The target is a DUF721 domain-containing protein from Hydrocarboniphaga: MHDDAVSLIGTLRQQPHPLRDLIERAERISALDNALRQWTQEPWFQSIRLANIRGDTVVLFASNAAALVPLRYRQQELLSFLRDSLKLSCTRLETKVRLSVNRRFTRV

The starting binder is a 79-residue minibinder: SEEEKERAIIEALEEIDDPQEILTYALEVIKSPEVKLTKRIKEAILKSVKRVFKKNGIAYAILRKLLLFLYKEQEEANQ

Folding the sequences together gives this model.
């Protein structure tokens, strides 16, 4: 069966290493962000998404600045969860405010 | 307002210099049902991704095709 999505994905997998690596990393980041949802069910955390892992730094996007306050107070707890539960080699969080929230991640 | 959300998204795209972060954010914006994918946002995504990829020596042409395909797919899903 042929469709545009299958053909395009095949083309992307044939790309030079850097682009293919970025696409594969985006898939891995999405999976880690899904696992990150287990850390806390507090509403403010629904606006926090895993954006990147750069060396020892985990980069998070926050949909609004209000979420940065509880995140700052619990930063060491989150770093421990990332290391112990998600097995990341991280010692630092970097948070940037970036508007864009899927409604499913905002509920409840 | 919708104009304020659009401007904030465009400004965020212009500030990102990391290839992984720009890709993550662009895909988030395209897929988000609460974001109206306006012509200005679509052009800002293409411009910003191109800028970051070129700055980092990463081929852009195929990703551009993927982004255009995703625009069509999301417009059909959201209509």
């Amino acid at each position: 069966m042929h469709d545009d999505a299958v053909s395009l994905i095949g083309t992307l997998r044939q790309q030079p290493h850097p682009l293919r690596d970025l696409i594969e990393r985006a898939e891995r980041i999405s999976a880690l962000d899904n696992a990150l949802r287990q850390w806390t069910q507090e509403p403010w955390f629904q606006s926090i998404r895993l954006a990147n892992i750069r060396g020892d730094t985990v980069v998070l996007f926050a949909s609004n600045a209000a979420a940065l306050v509880p995140l700052r107070y619990r930063q060491q707890e989150l770093l421990s969860f990332l290391r112990d539960s998600l097995k990341l080699s991280c010692t630092r969080l970097e948070t940037k405010v970036r508007l864009s929230v899927n409604r499913r991640f905002t509920r409840v | 307002s919708e104009e304020e959300k659009e401007r904030a998204i465009i400004e965020a795209l212009e500030e990102i210099d990391d290839p992984q972060e720009i890709l993550t954010y662009a895909l988030e914006v395209i897929k988000s049902p609460e974001v109206k994918l306006t012509k200005r946002i679509k052009e800002a995504i293409l411009k910003s991704v191109k800028r970051v990829f070129k700055k980092n020596g990463i081929a852009y042409a195929i990703l551009r095709k993927l982004l255009l395909f995703l625009y069509k797919e999301q417009e059909e899903a959201n209509q």

The site combines a largely hydrophobic helical face of the target (Leu8, Leu19, Leu22, Ile29), strands bearing Asn52, Arg54, Phe61 and Lys96, and a loop around Arg98. The binder meets it mainly through helices 2 and 4. All structures and binding outcomes here are computed, and none has been measured. Edited residues are always the binder's, their partners are the target's, and the parent sequence is the best design so far.

The first design makes Phe53→Tyr in helix 3 and Phe69→His in helix 4. Phe53 touches target Leu22, and Phe69 lies against Asp4, Ala5 and Leu8. Predicted binding deteriorates. Tyr53 keeps its contact but His69 finds no stable partner, so this patch may need a more hydrophobic ring.

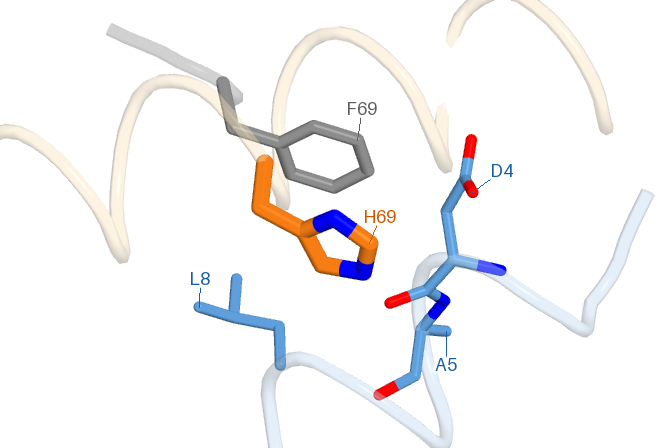
Phe69→His near target Asp4, Ala5 and Leu8, with the old side chain gray, the new one orange and the target's residues blue. Each close-up shows one of several predicted models, with close polar atoms joined by dashes; only those that persist from model to model count as bonds in the text.

Pro19→Leu and Gln20→Glu alter the start of helix 2. Both old residues touch target Leu22; Gln20 also meets Ile29 and Asn52 and hydrogen-bonds to Arg25. The computed verdict is a badly impaired binder. No reliable placement emerges, though losing the amide's hydrogen-bond donor or proline's rigidity could matter.

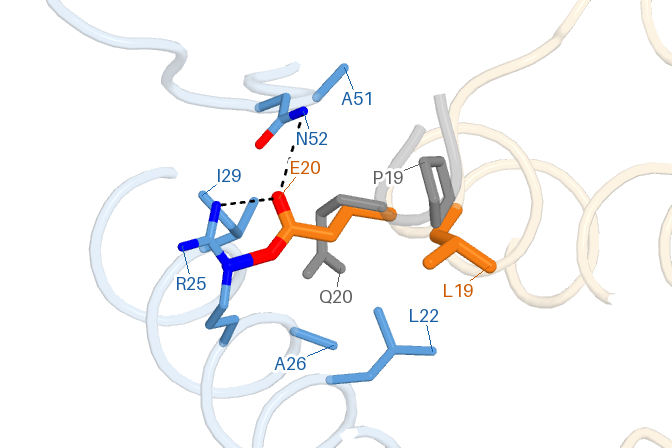
Pro19→Leu and Gln20→Glu with target Leu22, Arg25, Ile29 and Asn52.

Gln20→Ala shortens that same side chain, alongside Pro33→Glu at a loop position with no lasting contact. On this prediction, binding would be weaker. The binder's position is uncertain, but alanine is probably too short to replace glutamine's contacts.

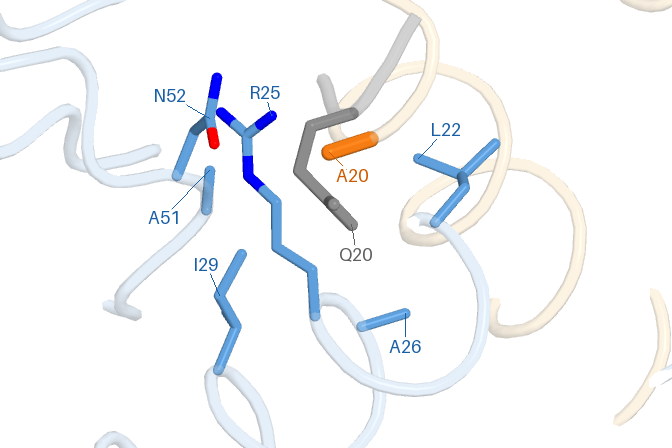
Gln20→Ala with target Leu22, Arg25, Ile29 and Asn52.

Gln20→Met and Phe69→Lys replace the hydrogen-bond partner of target Arg25 and the ring beside Leu8. Introduced into the parent sequence, they produce a predicted loss in binding. Met20 reaches Leu22, Arg25, Ala26 and Asn52 without the hydrogen bond, and Lys69 disengages as histidine did. Either could be responsible.

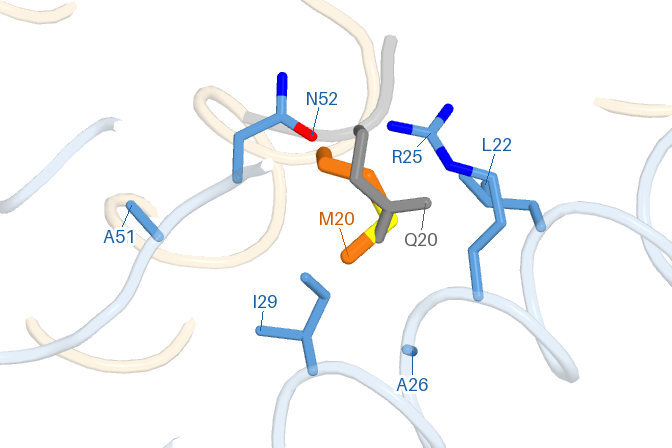
Gln20→Met with target Leu22, Arg25, Ala26 and Asn52.

Next come Ile16→Arg and Glu28→Asp. Ile16 rests against target Arg98, while Glu28 touches Ser100 and forms a salt bridge with Arg49. Modelled binding declines, with no dependable structure to explain it. Arg16 might repel Arg98, or the shorter acid might fall short of its partner.

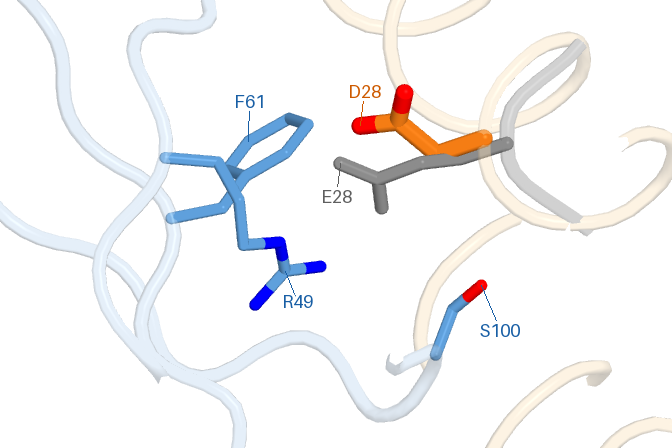
Glu28→Asp, overlaid on the parent's pose, with target Arg49, Phe61 and Ser100.

Leu23→Phe and Ala59→Leu enlarge two side chains facing the target's helices, where Leu23 touches Leu22 and Ala59 only grazes Leu19. The computed verdict is an improved binder. Phe23 spans target Leu22 and Ile23, and Leu59 reaches Pro18; elsewhere, binder Gln20 gains a hydrogen bond to the Leu22 backbone. Fuller coverage of this hydrophobic face is the likely benefit, and both edits enter the parent sequence.

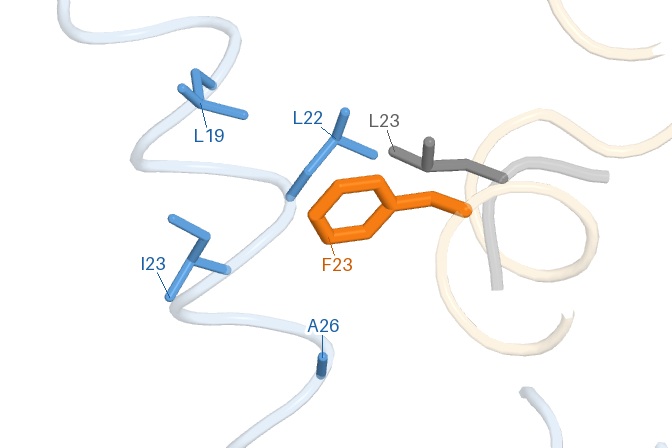
Leu23→Phe with target Leu19, Leu22, Ile23 and Ala26.

Glu21→Gln and Glu28→Val remove two acids from helix 2. Glu21 pairs with target Arg54, hydrogen-bonds to Asn52 and touches Phe61; Glu28 pairs with Arg49 and touches Phe105. Binding is predicted to be much weaker. The complex cannot be placed reliably, plausibly because neither replacement can form a salt bridge.

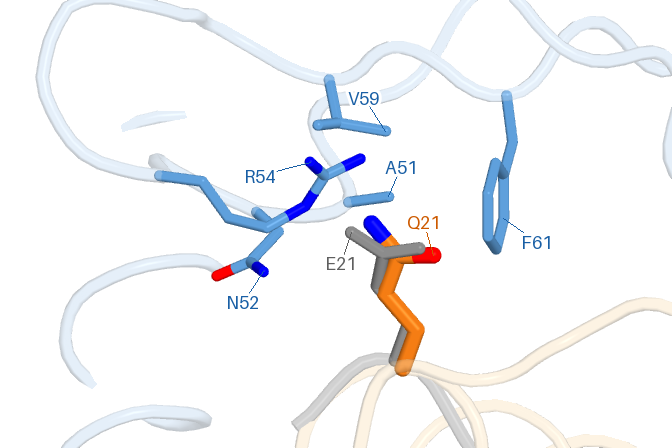
Glu21→Gln, overlaid on the parent's pose, with target Asn52, Arg54 and Phe61.

Asn56→Asp changes a loop residue with no stable contact, and Ile62→Asp a helix 4 residue against target Leu19. Together they produce a predicted gain in binding. Asp56 stays clear of the target and Asp62 merely brushes Pro16 and Leu19, so the contacts do not explain it. Both edits are carried forward.

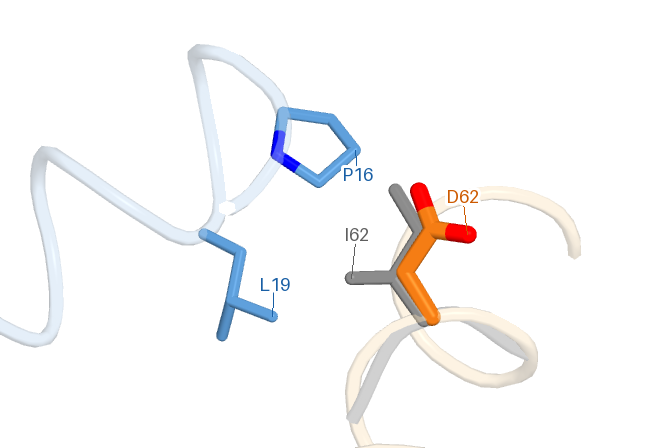
Ile62→Asp, with the old binder overlaid on the new pose, near target Pro16 and Leu19.

The following design combines Ala8→Gly and Thr24→Val. Ala8, in helix 1, touches target Leu99, while Thr24 only skims Ala26 and Ile29. Predicted binding improves greatly. Gly8 largely lets go of Leu99, but Val24 settles against Ala26 and Ile29, and binder Phe23 and Tyr25 pick up Val108 and Leu99. Exchanging a hydroxyl for a methyl should suit this nonpolar spot, although the two edits cannot be separated. Both join the parent sequence.

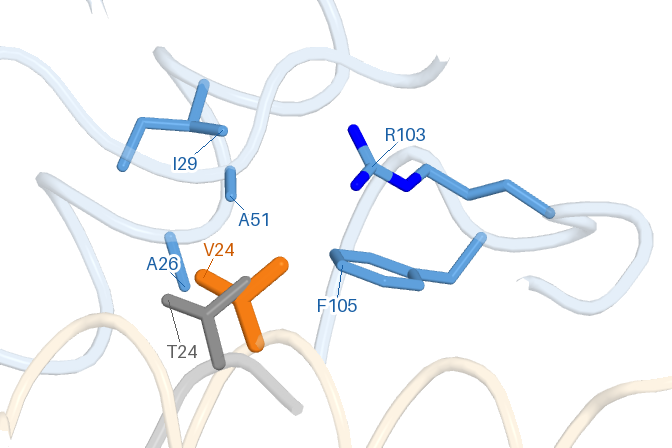
Thr24→Val with target Ala26, Ile29 and Ala51.

Gln20→Arg and Tyr25→Leu replace two hydrogen-bond partners of the target backbone, at Leu22 and Leu99 respectively; Tyr25 also lies against Phe61. The predicted result is a severely impaired binder, with no trustworthy pose. Leucine lacks tyrosine's hydroxyl and ring, and Arg20 could repel target Arg25.

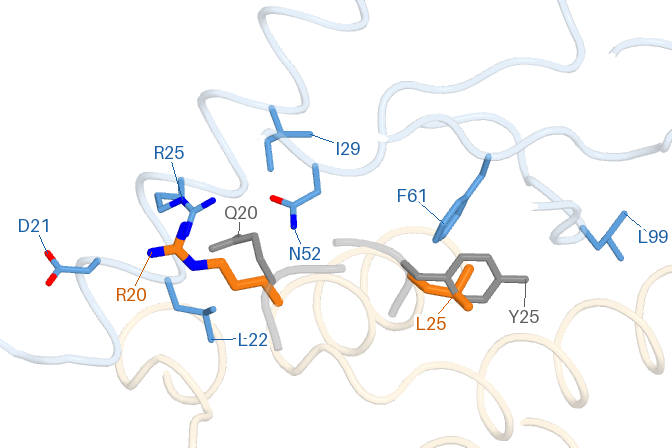
Gln20→Arg and Tyr25→Leu, overlaid on the parent's pose, with target Leu22, Arg25, Phe61 and Leu99.

Glu21→Lys comes with Leu63→Ala. Glu21 now pairs with both Arg54 and Lys96 of the target, and Leu63 covers Leu19 and Leu22. On this prediction, binding would be far weaker. The placement is unresolved, but a positive charge among basic residues and lost hydrophobic bulk are both plausible costs.

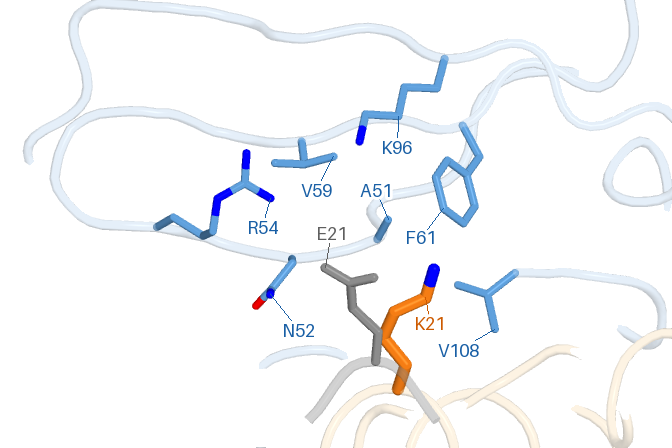
Glu21→Lys with target Asn52, Arg54, Phe61 and Lys96.

Ala12→Thr and Glu15→Lys alter two helix 1 residues touching target Arg98, Glu15 through a salt bridge. They produce essentially no net change in predicted binding, and the parent sequence stands. Both new side chains still touch Arg98, and the lost charge pair appears dispensable here.

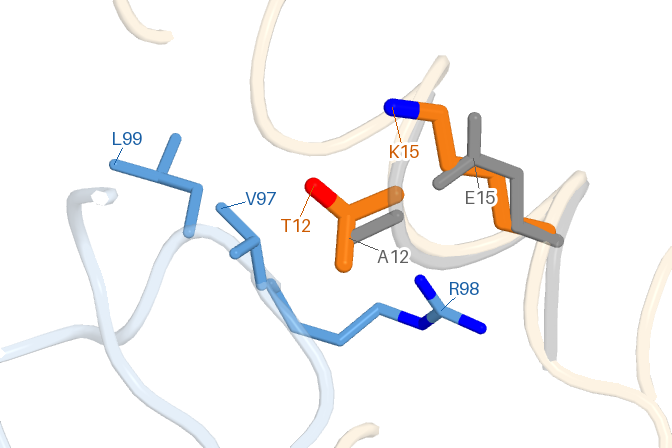
Ala12→Thr and Glu15→Lys with target Val97, Arg98 and Leu99.

Pro19→Phe and Glu21→Tyr replace a glancing contact with target Leu22 and the acid between Arg54 and Lys96. Modelled binding deteriorates sharply. The binder shifts, with Phe19 against Leu22 and Tyr21 against Ala51 and Phe61. Aromatic packing seemingly cannot make up for the lost salt bridges and Asn52 hydrogen bond.

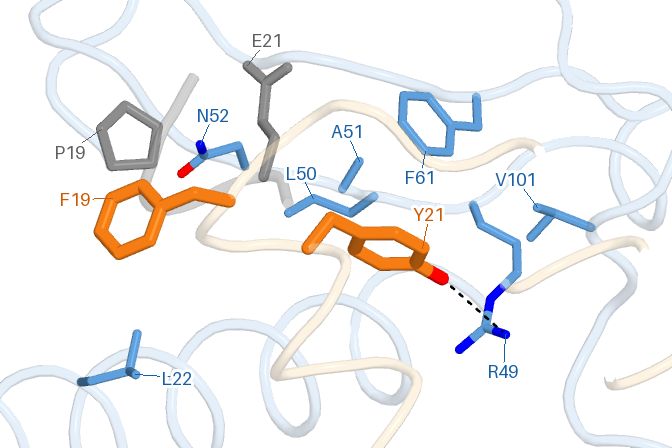
Pro19→Phe and Glu21→Tyr with target Leu22, Ala51, Asn52 and Phe61.

In Lys5→Arg with Ile16→Met, the old lysine grazes target Leu99 and the isoleucine now touches Phe61. The computed verdict is a much poorer binder. Arg5 skims Ser100 and Val101 and Met16 meets Phe61 and Arg98, but the pose moves and binder Gln20 loses its hydrogen bond to the Leu22 backbone. The displacement may outweigh any local gain.

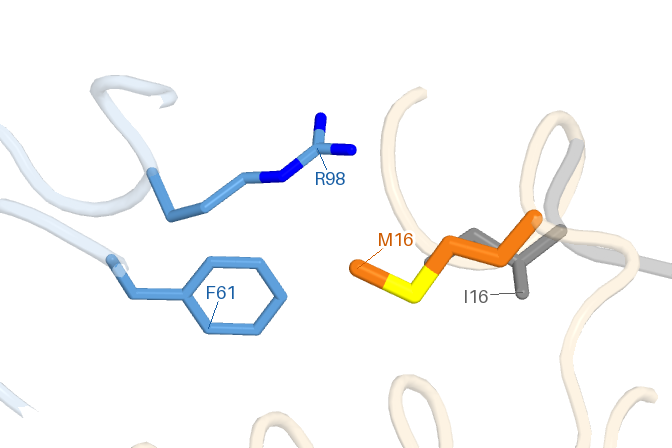
Ile16→Met, with the old binder overlaid on the new pose, near target Phe61 and Arg98.

Glu21→Gln returns, with Glu34→Met. Glu21 holds target Arg54 and Lys96, and Glu34, in a loop, hydrogen-bonds to Asn102. Binding is expected to be far weaker, and no firm pose results. Glutamine keeps glutamate's shape, which points to charge, though Met34 also gives up a polar contact.

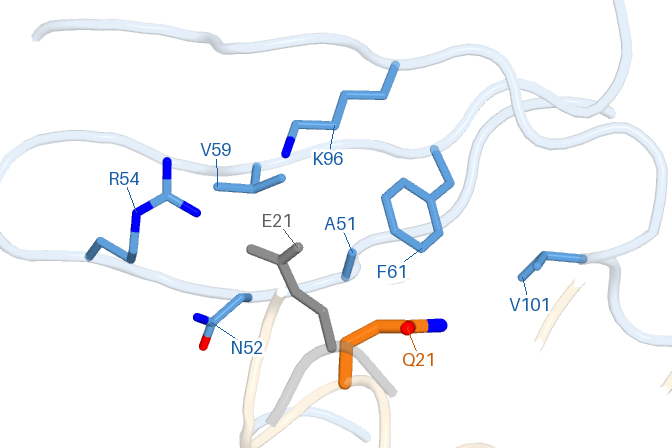
Glu21→Gln with target Asn52, Arg54, Phe61 and Lys96.

Glu34→Arg and Phe53→His change the partners of target Asn102 and Leu22. They produce a large predicted loss in binding. Without a reliable structure, I can only suggest that arginine suits the target's arginine-rich tail poorly, or that histidine is too polar for Leu22.

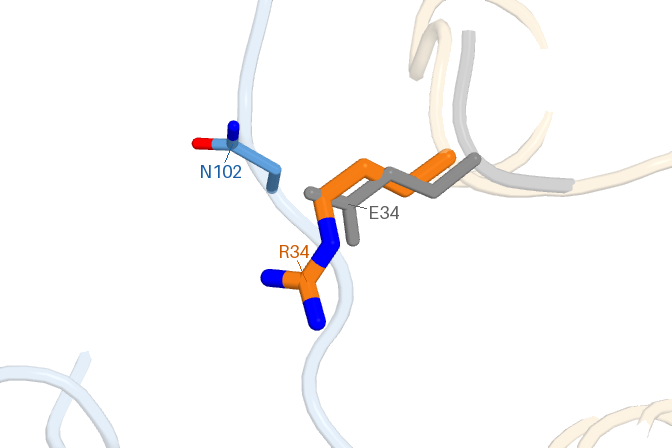
Glu34→Arg, overlaid on the parent's pose, with target Asn102.

Leu59→Pro and Leu63→Val alter the helix 4 leucines covering target Pro18, Leu19 and Leu22. Predicted binding falls steeply. Pro59 makes no lasting contact and Val63 scarcely reaches Leu19. Both probably leave hydrophobic surface uncovered, and proline may also distort the helix.

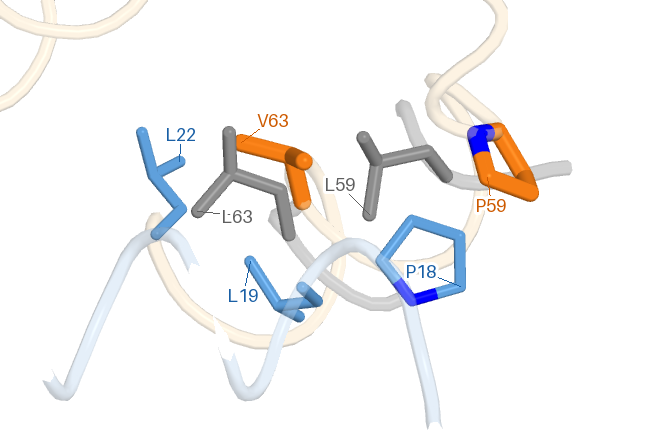
Leu59→Pro and Leu63→Val with target Pro18, Leu19 and Leu22.

Glu21→Asp shortens the acid serving target Arg54 and Lys96, while Pro33→Tyr replaces a residue now against Arg104. The computed verdict is a heavily impaired binder. It adopts a different pose, in which neither new residue holds a contact. Reach may matter as well as charge at position 21, though Tyr33 could also drive the move.

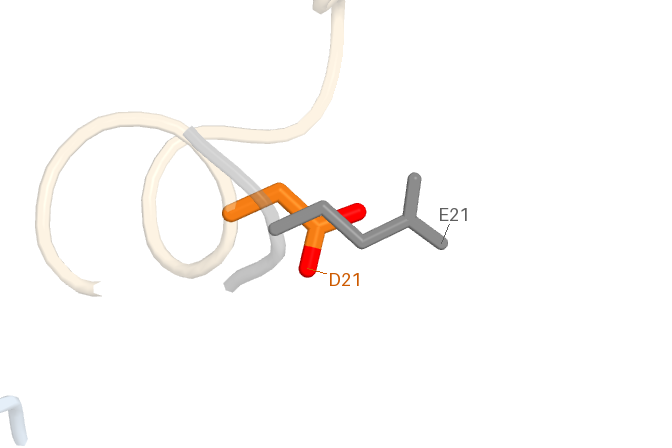
Glu21→Asp, with the old binder overlaid on the new pose and no target residue near enough to draw.

Glu34→Lys and Asp62→His replace acids that hydrogen-bond to target Asn102 and, in the current parent sequence, His17; Asp62 also touches Leu8. On this prediction, binding would be much weaker. Lys34 just brushes Val101, and His62 lies against His17, Pro18 and Leu19. Losing both hydrogen bonds and both negative charges is the likely cost.

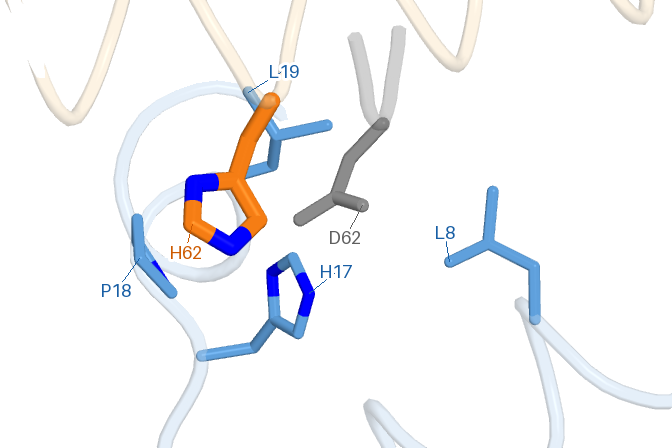
Asp62→His with target Leu8, His17, Pro18 and Leu19.

The best design carries Ala8→Gly, Leu23→Phe, Thr24→Val, Asn56→Asp, Ala59→Leu and Ile62→Asp. It has a confidently modelled interface and is predicted to bind far better than the start: SEEEKERGIIEALEEIDDPQEIFVYALEVIKSPEVKLTKRIKEAILKSVKRVFKKDGILYADLRKLLLFLYKEQEEANQ

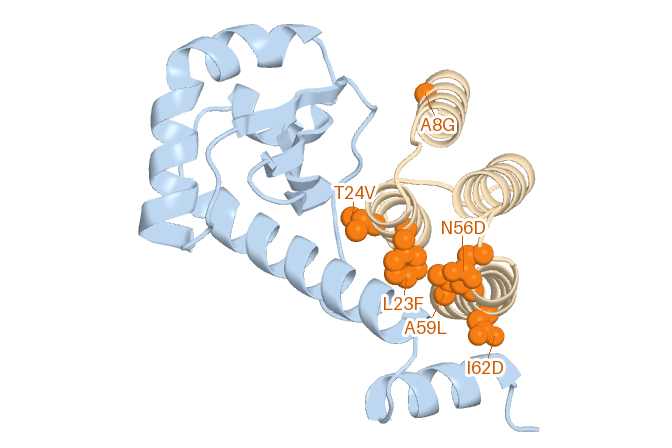
The final complex, with the target pale blue, the binder pale orange and side chains differing from the start as orange spheres.

Since every edit came in a pair, individual roles remain inferences. The predictions favor ample hydrophobic side chains against the target's helices: binder Phe23 and Val24 over Leu22 to Ile29, Phe53 on Leu22, Leu59 and Leu63 around Leu19, and Phe69 near the N terminus. They favor a full-length glutamate at binder position 21, facing target Asn52, Arg54 and Lys96, with Gln20 and Tyr25 hydrogen-bonding to the target backbone and Ile16 against Phe61. Acids are also preferred at binder positions 28, 34 and 62, which finally meet target Arg103, Asn102 and His17, whereas positions 12 and 15 appear tolerant. The predictions argue against shrinking the helix 4 leucines, making Phe69 polar, or shortening, neutralizing or reversing Glu21.